Mutating an antibody Fv against a photosystem I iron-sulfur center

The target is the photosystem I iron-sulfur center from Bacillota, possibly a single domain of it.

Target sequence: MMAYEQKNNQPYTVRVYEQGCKECGYCIKVCPRNVFVQANYFNDKGYRPVQVKFPEKCIGCRRCFFACPDFSIDVKQGGKDSL

Starting Fv, numbered sequentially along each chain: VH: QVQLVQSGAEVKKPGASVKVSCKASGYTSTFYFIHWVRQAPGQGLEWMGETFAGTGEATYNEKFKGKATMTRDTSTSTAYMELSSLRSEDTAVYYCTIEILGNPEESYWGQGTLVTVSS VL: DIVMTQTPLSLSVTPGQPASISCRSSQSLENSDDGYNLEWYLQKPGQSPKLLIYKGSNRASGVPDRFSGSGSGTDFTLKISRVEAEDVGVYYCFQTYNLPYTFGQGTKLEIK

Computed backbone of the complex, before any changes:
């Protein structure tokens, strides 16, 4: 199962690897646009992972990627793969 | 208690570079952002970019891409900003400030570093 | 870029009187129910900026309750209910809604 949600035609793609998430909440705290919410279900390790709820609000700042201690979030600009 | 101490004032000629440091003390985590803000003489504040202390990754205001390079050294809790190809328009006070995750009510700023570029 | 426009750019106030500073953004800063990506700073003469208000209306640590922030959408206001001599300086609004983050041009407050 894919661990992320993304809408086509967005300028940025936001992905969450839900099985790596340990529900620290940092991505929610650092996101200036409230893109993430905590899920109402548990992953295989017993944590409530974060979900991408408002991918259209993402501004590409990558704060969530920088702050994730479990390396479970990625943000990419449409049409570009490199940093 | 958190304190930010910046390096001293610099006088440079056009075309040179300068590296401003910002040492944080009183906070042992790496879960914070370092922001750089400039203030030209008699002017307002301008956000230049930020670095995440945990990874060293930086996000730049596009205006300063190619001009500024923001880095950090976790072993010394010190952030750096290097300005290249200095011009007289780069004369300003440069501030560092940190944003501690989970503490939006707190504000910690360095004392500012005056960089003067003159021929 | 989001342009932050402050009015007035300069303000002279008799001690004890109220003061009001307006900040208008070129785009809505609406961010659902978690407040606004809008901060207010004071830079006293010869000092570094200090945070007064975060998320549009919350006072930062140690800020006296005579300071208040309000507003929504594109229009934000900083109010000082009774100006004191220590309030002299330049006030800036600052948005963190879109990159690049931007300050207003500043409002200088003086005592007359």
């Amino acid at each position: 199962m894919m661990a992320y949600e993304q809408k086509n035609n967005q300028p940025y793609t936001v992905r969450v690897y839900e099985q790596g998430c340990k529900e620290c909440g940092y991505c929610i705290k650092v996101c200036p646009r409230n893109v993430f919410v905590q899920a109402n279900y548990f992953n295989d390790k017993g944590y409530r992972p974060v979900q991408v709820k408002f991918p259209e609000k993402c501004i590409g700042c990558r704060r969530c990627f920088f702050a994730c201690p479990d390396f479970s979030i990625d943000v990419k600009q449409g049409g570009k793969d490199s940093l | 208690q958190v304190q930010l101490v910046q390096s001293g004032a610099e006088v440079k000629k056009p075309g040179a570079s300068v590296k401003v440091s910002c040492k944080a003390s009183g906070y042992t985590s790496t879960f914070y952002f370092i922001h750089w803000v400039r203030q030209a003489p008699g002017q307002g504040l301008e956000w230049m970019g930020e670095t995440f202390a945990g990874t060293g990754e930086a996000t730049y205001n596009e205006k300063f891409k190619g001009k500024a390079t923001m880095t950090r050294d976790t072993s010394t809790s010190t952030a750096y900003m290097e300005l290249s190809s200095l011009r007289s328009e780069d004369t300003a006070v440069y501030y560092c400030t940190i944003e501690i995750l989970g503490n939006p009510e707190e504000s910690y700023w360095g004392q500012g570093t005056l960089v003067t570029v003159s021929s | 870029d989001i342009v932050m426009t402050q009015t007035p750019l300069s303000l002279s106030v008799t001690p004890g009187q109220p003061a009001s500073i307006s900040c208008r953004s070129s785009q809505s800063l609406e961010n659902s129910d978690d407040g606004y990506n809008l901060e207010w700073y004071l830079q006293k003469p010869g000092q570094s900026p200090k945070l007064l208000i975060y998320k549009g209306s919350n006072r930062a640590s140690g800020v006296p309750d005579r300071f208040s922030g309000s507003g929504s959408g594109t229009d934000f206001t900083l109010k000082i209910s009774r100006v004191e001599a220590e309030d002299v300086g330049v006030y800036y609004c600052f948005q963190t809604y879109n990159l690049p983050y931007t300050f207003g041009q500043g409002t200088k407050l003086e005592i007359k």

Every structure and outcome here comes from a computational prediction, and none is measured in an assay.

1. The first variant changes E to S at VH position 50, a CDR-H2 glutamate that forms a salt bridge with target R63. Predicted affinity falls, and the starting design remains the baseline. The model no longer places the Fv with confidence. Serine is short and uncharged, so the likely cause is that the arginine loses a charged partner.

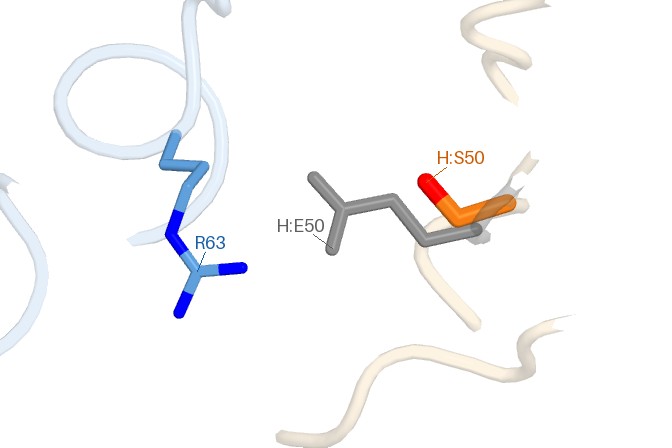
The VH E to S mutation at position 50 beside target R63, with the old side chain gray, the new one orange and the target blue. Only one of the repeated predictions is pictured each time, with dashes for its possible hydrogen bonds; the text goes by what most predictions agree on, which may be fewer bonds.

2. In CDR-H3, VH L101 rests against target V30, and the mutation is L to I at position 101. Predicted affinity rises, and this variant becomes the baseline. I101 keeps the V30 contact and also reaches target K29. The two side chains are equal in size and similarly hydrophobic, which suggests that branching closer to the backbone better fits this helical surface.

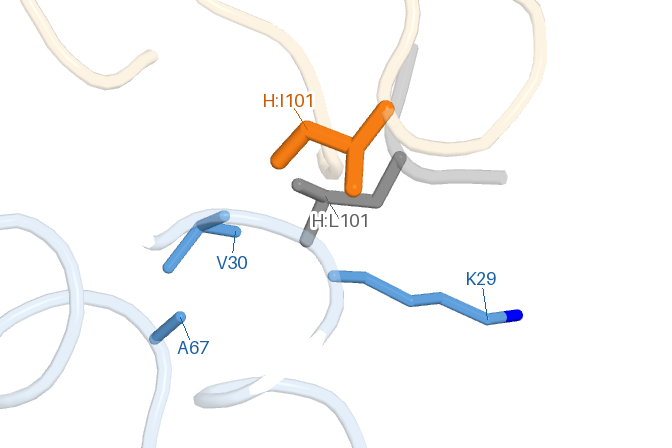
VH L to I at position 101, with target K29, V30 and A67.

3. Next comes F to L at VH position 31, where the CDR-H1 phenylalanine touches target Y26 and A67. Predicted binding is essentially unchanged, so the baseline stands. Leucine keeps Y26 but not A67. Elsewhere, VH I101 gains Y26 and VL N31 gains target N34, while VH T59 loses a hydrogen bond to the backbone of target C61. An aromatic ring seems unnecessary at this position.

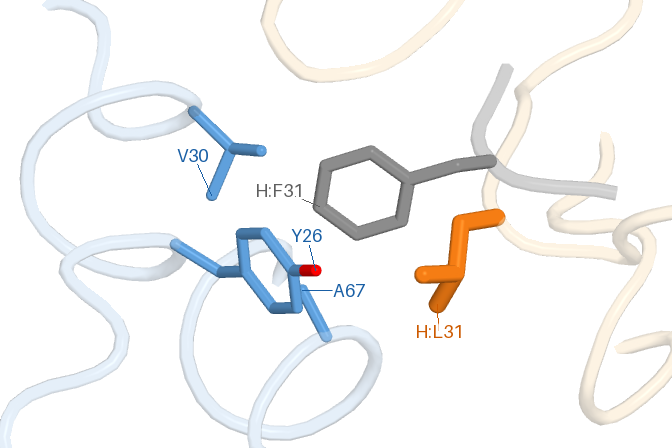
VH F to L at position 31, with target Y26, V30 and A67.

4. Two mutations come together: G to A at VH position 102 and Y to T at VL position 101. The CDR-H3 glycine has no steady target contact, and the CDR-L3 tyrosine only grazes target P32, I59 and R63. The variant outperforms the baseline in silico, and both mutations are carried forward. VH A102 touches target Y26 and makes a backbone hydrogen bond to K29, while VL T101 has no lasting contact. VH I101 gains target Y26 and A67, and VH F31 gains P69, although a few other contacts lapse, including the hydrogen bond from VL Y97 to target R33. The added methyl group may seat CDR-H3 more closely, or the smaller threonine may make room, but the two effects cannot be separated.

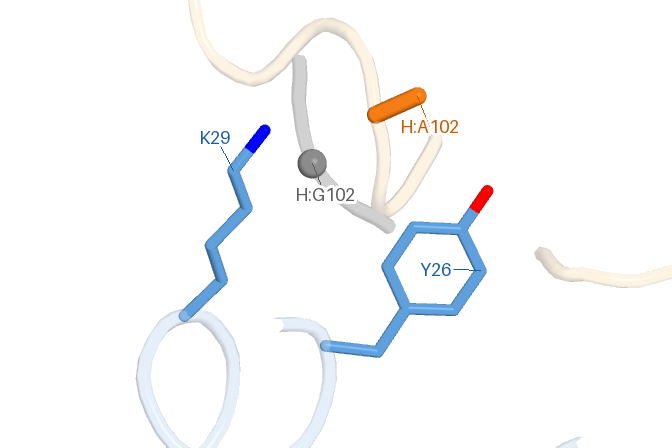
VH G to A at position 102, with target Y26 and K29 and the old binder laid onto the new pose.

5. VH E57, in CDR-H2, forms a salt bridge with target R62 and lies against F66. With E to L at position 57, predicted affinity is lower, and the mutation is dropped. Leucine retains F66 but cannot pair with the arginine, and contacts shift around VH F31 and I101. The lost charge pair is the probable cost.

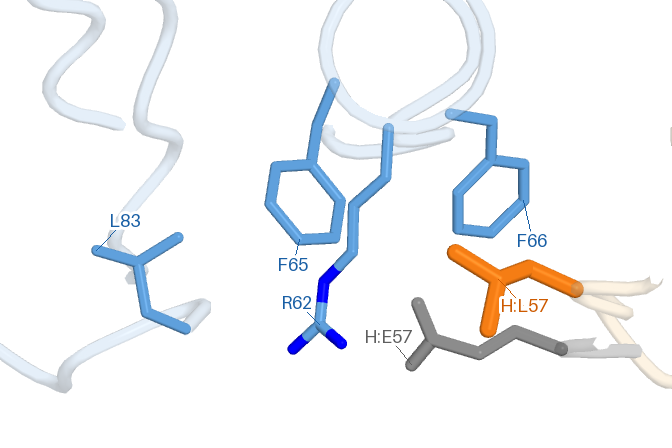
VH E to L at position 57, with target R62, F65, F66 and L83.

6. This variant combines F to V at VH position 31 with N to V at VL position 31. The phenylalanine touches target Y26, A67 and P69, while the CDR-L1 asparagine meets R33 and N34 and hydrogen-bonds to the backbone of P32. The pair scores below the baseline and is not kept. The VH valine reaches only Y26, and the VL valine keeps R33 and N34 but has no polar group for the hydrogen bond. Since leucine is tolerated at VH position 31, the VL mutation is the likelier cause, though neither is tested alone.

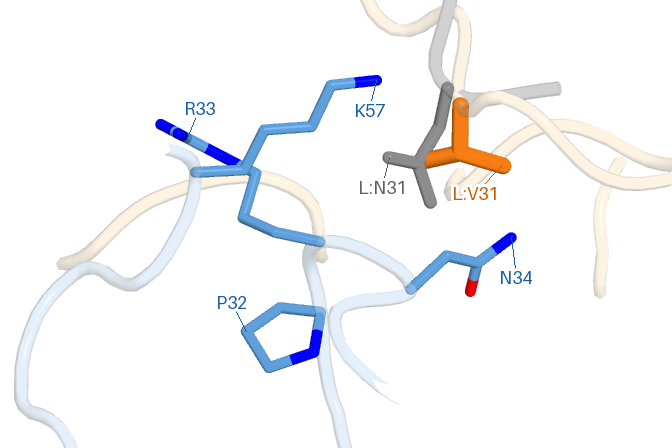
VL N to V at position 31, with target P32, R33, N34 and K57.

7. The mutation is T to F at VH position 55, a CDR-H2 threonine that just brushes target F66. Predicted binding is improved, making this the new baseline. F55 nestles against three target phenylalanines, F65, F66 and F71. Covering this aromatic patch with a large nonpolar ring apparently outweighs two losses, the contact of VH E57 with F66 and the backbone hydrogen bond of VH A102 to target K29.

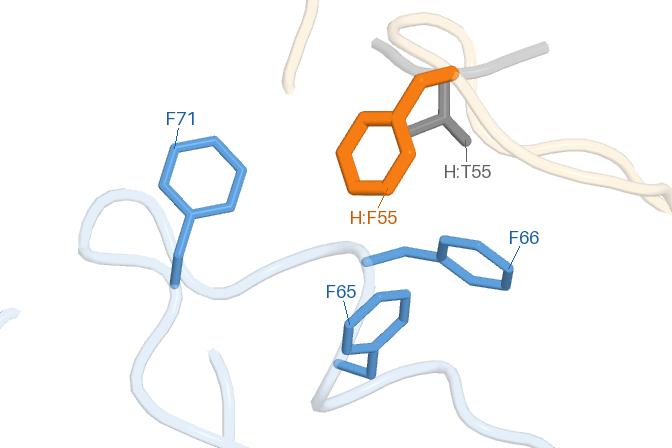
VH T to F at position 55, with target F65, F66 and F71.

8. VH F31, still against target Y26, A67 and P69, now undergoes F to S at position 31. Predicted affinity holds about level, and the baseline is retained. Serine keeps only a glancing contact with Y26. The ring's contacts evidently contribute little, a reminder that touching the target need not mean stabilizing the complex.

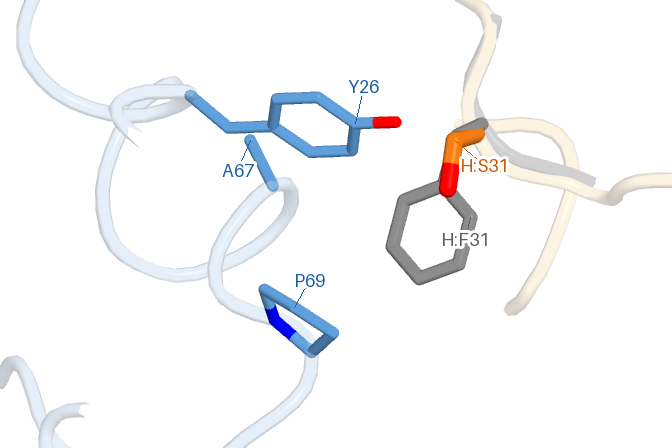
VH F to S at position 31, with target Y26, A67 and P69.

9. In CDR-L3, VL Y97 lies along target R33. The mutation Y to F at position 97 leaves predicted binding much as it was and is not adopted. Phenylalanine makes the same contact. The hydroxyl forms no hydrogen bond to the target in the baseline, which probably explains why it is dispensable.

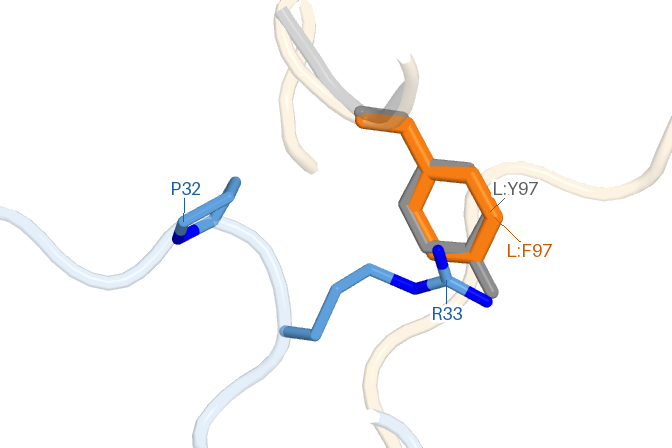
VL Y to F at position 97, with target P32 and R33.

10. This variant makes G to K at VH position 56, where the CDR-H2 glycine lightly touches target F66. It underperforms in silico and is set aside. The lysine finds no steady partner, so the contacts offer little explanation. The loop may need glycine's backbone freedom, or a positive charge may be unwelcome near the target's arginines.

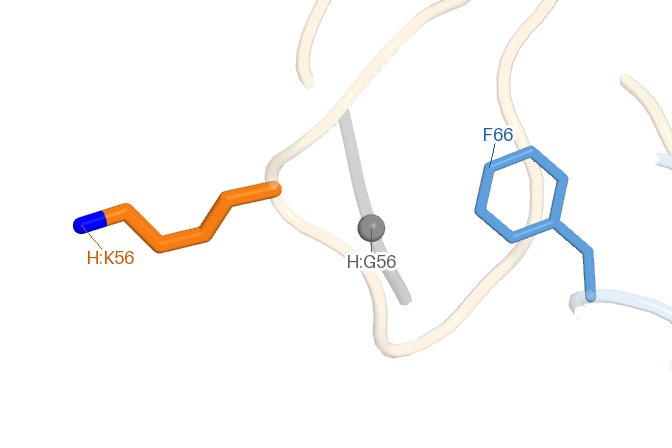
VH G to K at position 56, with target F66.

11. The mutations are F to Q at VH position 31 and D to N at VL position 33. The phenylalanine contacts target Y26, A67 and P69, and the CDR-L1 aspartate has no consistent contact. Predicted affinity hardly moves, and neither mutation is kept. VH Q31 touches Y26 and hydrogen-bonds to the backbone of A67, while VL N33 meets target N34. These new polar contacts may merely replace interactions with water.

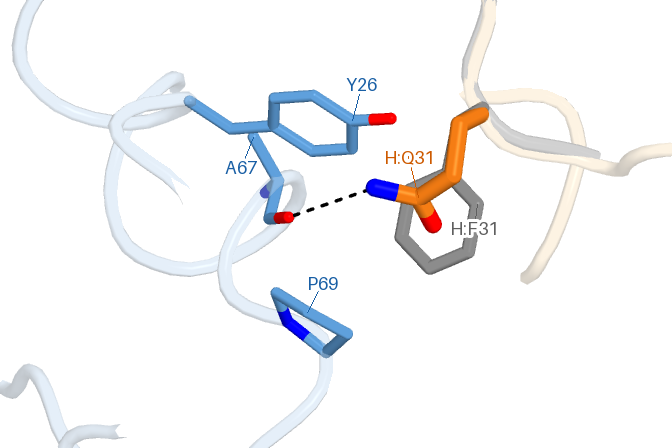
VH F to Q at position 31, with target Y26, A67 and P69.

12. Two CDR-H2 mutations are paired, E to D at VH position 50 and G to Q at VH position 56. The glutamate is salt-bridged to target R63, and the glycine skims F66. Predicted affinity falls sharply, and the baseline stays. No reliable binding pose emerges. Aspartate keeps the charge but is one methylene shorter and may not reach R63 well, while glutamine may strain the loop. Each position has already lost predicted affinity when mutated alone, so either or both could be responsible.

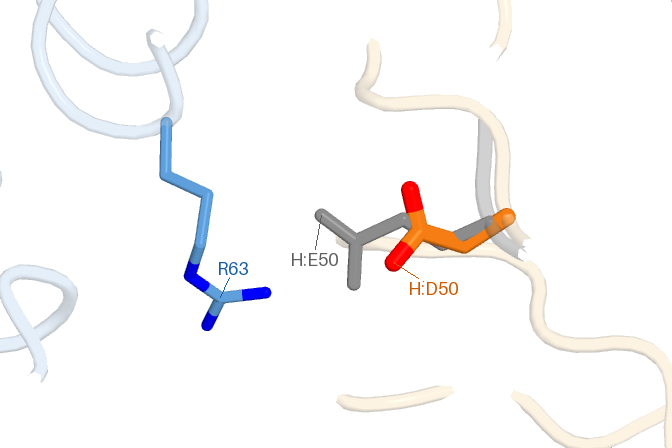
VH E to D at position 50, with target R63 and the variant laid onto the earlier design's pose.

13. In CDR-L1, N to Y at VL position 31 accompanies N to Q at VL position 37. In the baseline, VL N31 touches target N34, and VL N37 sits at the edge of target P32. The variant scores far below the baseline and is discarded. Its placement on the target is uncertain, so new contacts cannot be read. Both replacements are larger and may crowd the target loop, though their separate effects are unknown.

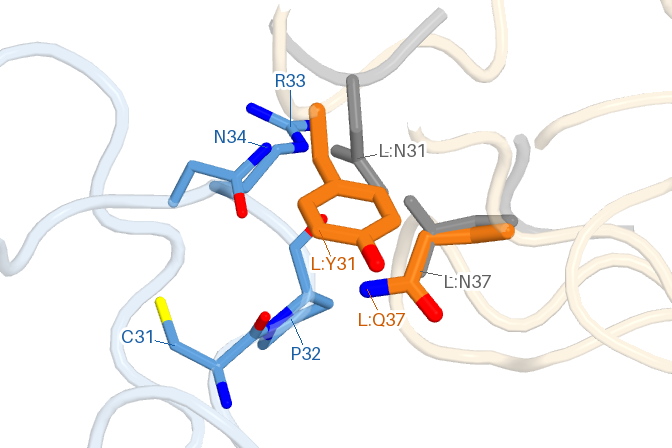
VL N to Y at position 31 and N to Q at position 37, with target C31, P32, R33 and N34 and the variant laid onto the earlier design's pose.

14. VH I101 contacts target Y26, K29, V30 and A67, and the mutation is I to W at position 101. Predicted binding is greatly reduced, so isoleucine stays. Tryptophan touches the same residues, and the contacts alone do not account for the drop. Its bulky, rigid ring plausibly fits poorly in a site that distinguishes even leucine from isoleucine.

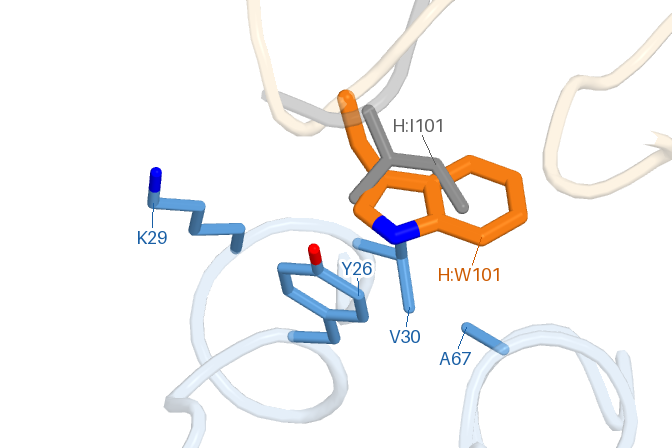
VH I to W at position 101, with target Y26, K29, V30 and A67.

15. The mutation Y to D at VL position 97 replaces the ring lying against target R33. Predicted affinity is about the same, and the baseline keeps its tyrosine. Aspartate forms a salt bridge with R33, as does VL E30, which also hydrogen-bonds to target N34. Charge pairing seems to substitute for ring packing without net gain, perhaps because charged groups are costly to strip of water.

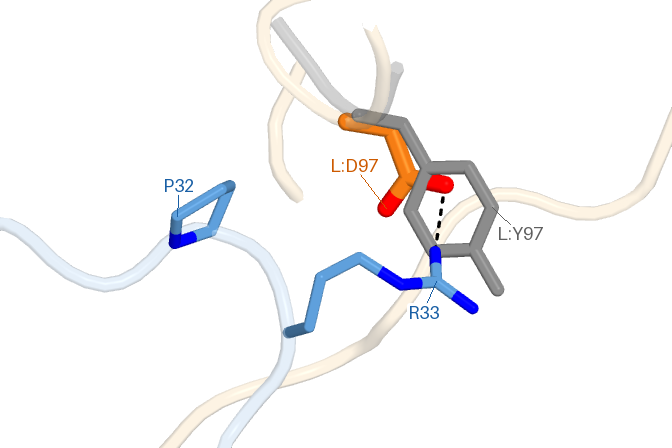
VL Y to D at position 97, with target P32 and R33.

16. Here F to S at VH position 55 joins N to D at VL position 31. The phenylalanine sits among target F65, F66 and F71, and the asparagine touches target N34. Predicted affinity is lower, and the baseline is unchanged. Serine only grazes F66, and aspartate has no stable contact. VH E57 regains F66 and VL K55 hydrogen-bonds to the backbone of target K29, evidently without compensating. Variant 7 points to the lost aromatic packing as a cause, although the VL mutation may contribute.

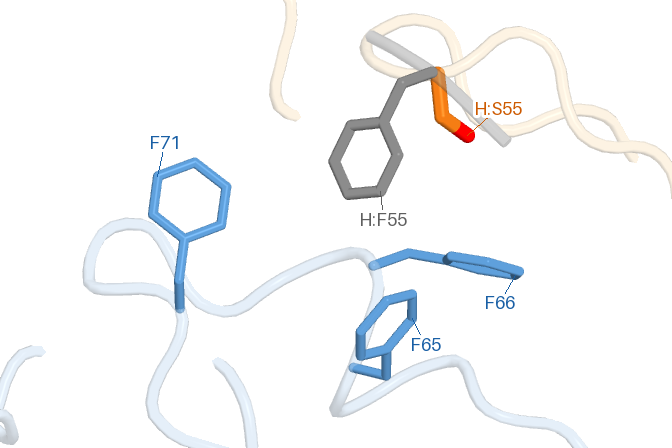
VH F to S at position 55, with target F65, F66 and F71.

The best design overall is variant 7, which carries T to F at VH position 55, L to I at VH position 101, G to A at VH position 102 and Y to T at VL position 101. Its interface is confidently modelled, and its predicted affinity is far higher than that of the starting Fv.

Final sequence: VH: QVQLVQSGAEVKKPGASVKVSCKASGYTSTFYFIHWVRQAPGQGLEWMGETFAGFGEATYNEKFKGKATMTRDTSTSTAYMELSSLRSEDTAVYYCTIEIIANPEESYWGQGTLVTVSS VL: DIVMTQTPLSLSVTPGQPASISCRSSQSLENSDDGYNLEWYLQKPGQSPKLLIYKGSNRASGVPDRFSGSGSGTDFTLKISRVEAEDVGVYYCFQTYNLPTTFGQGTKLEIK

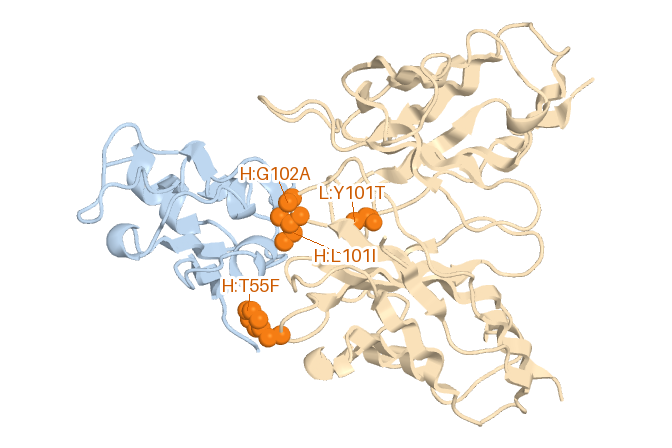
The final complex, with the target pale blue, the binder pale orange and the side chains that differ from the start as orange spheres.

Against this target, the predictions favor a charged anchor flanked by well-fitted hydrophobic groups. Target R63 pairs with VH E50 and E99, and glutamate is the preferred residue among those tried at position 50. The patch of target F65, F66 and F71 favors an aromatic ring at VH position 55. The surface formed by target Y26, K29, V30 and A67 favors isoleucine at VH position 101, with the neighboring alanine supported only together with VL T101. VH position 31 tolerates leucine or serine, and VL position 97 tolerates a ring or an acid against target R33, but these swaps bring no predicted gain.

The predictions argue against shortening VH E50, replacing VH E57 with leucine, giving VH G56 a long side chain or putting tryptophan at VH position 101. They also favor keeping the small, neutral asparagines VL N31 and N37 beside the target loop from P32 to N34, although that evidence comes only from paired mutations.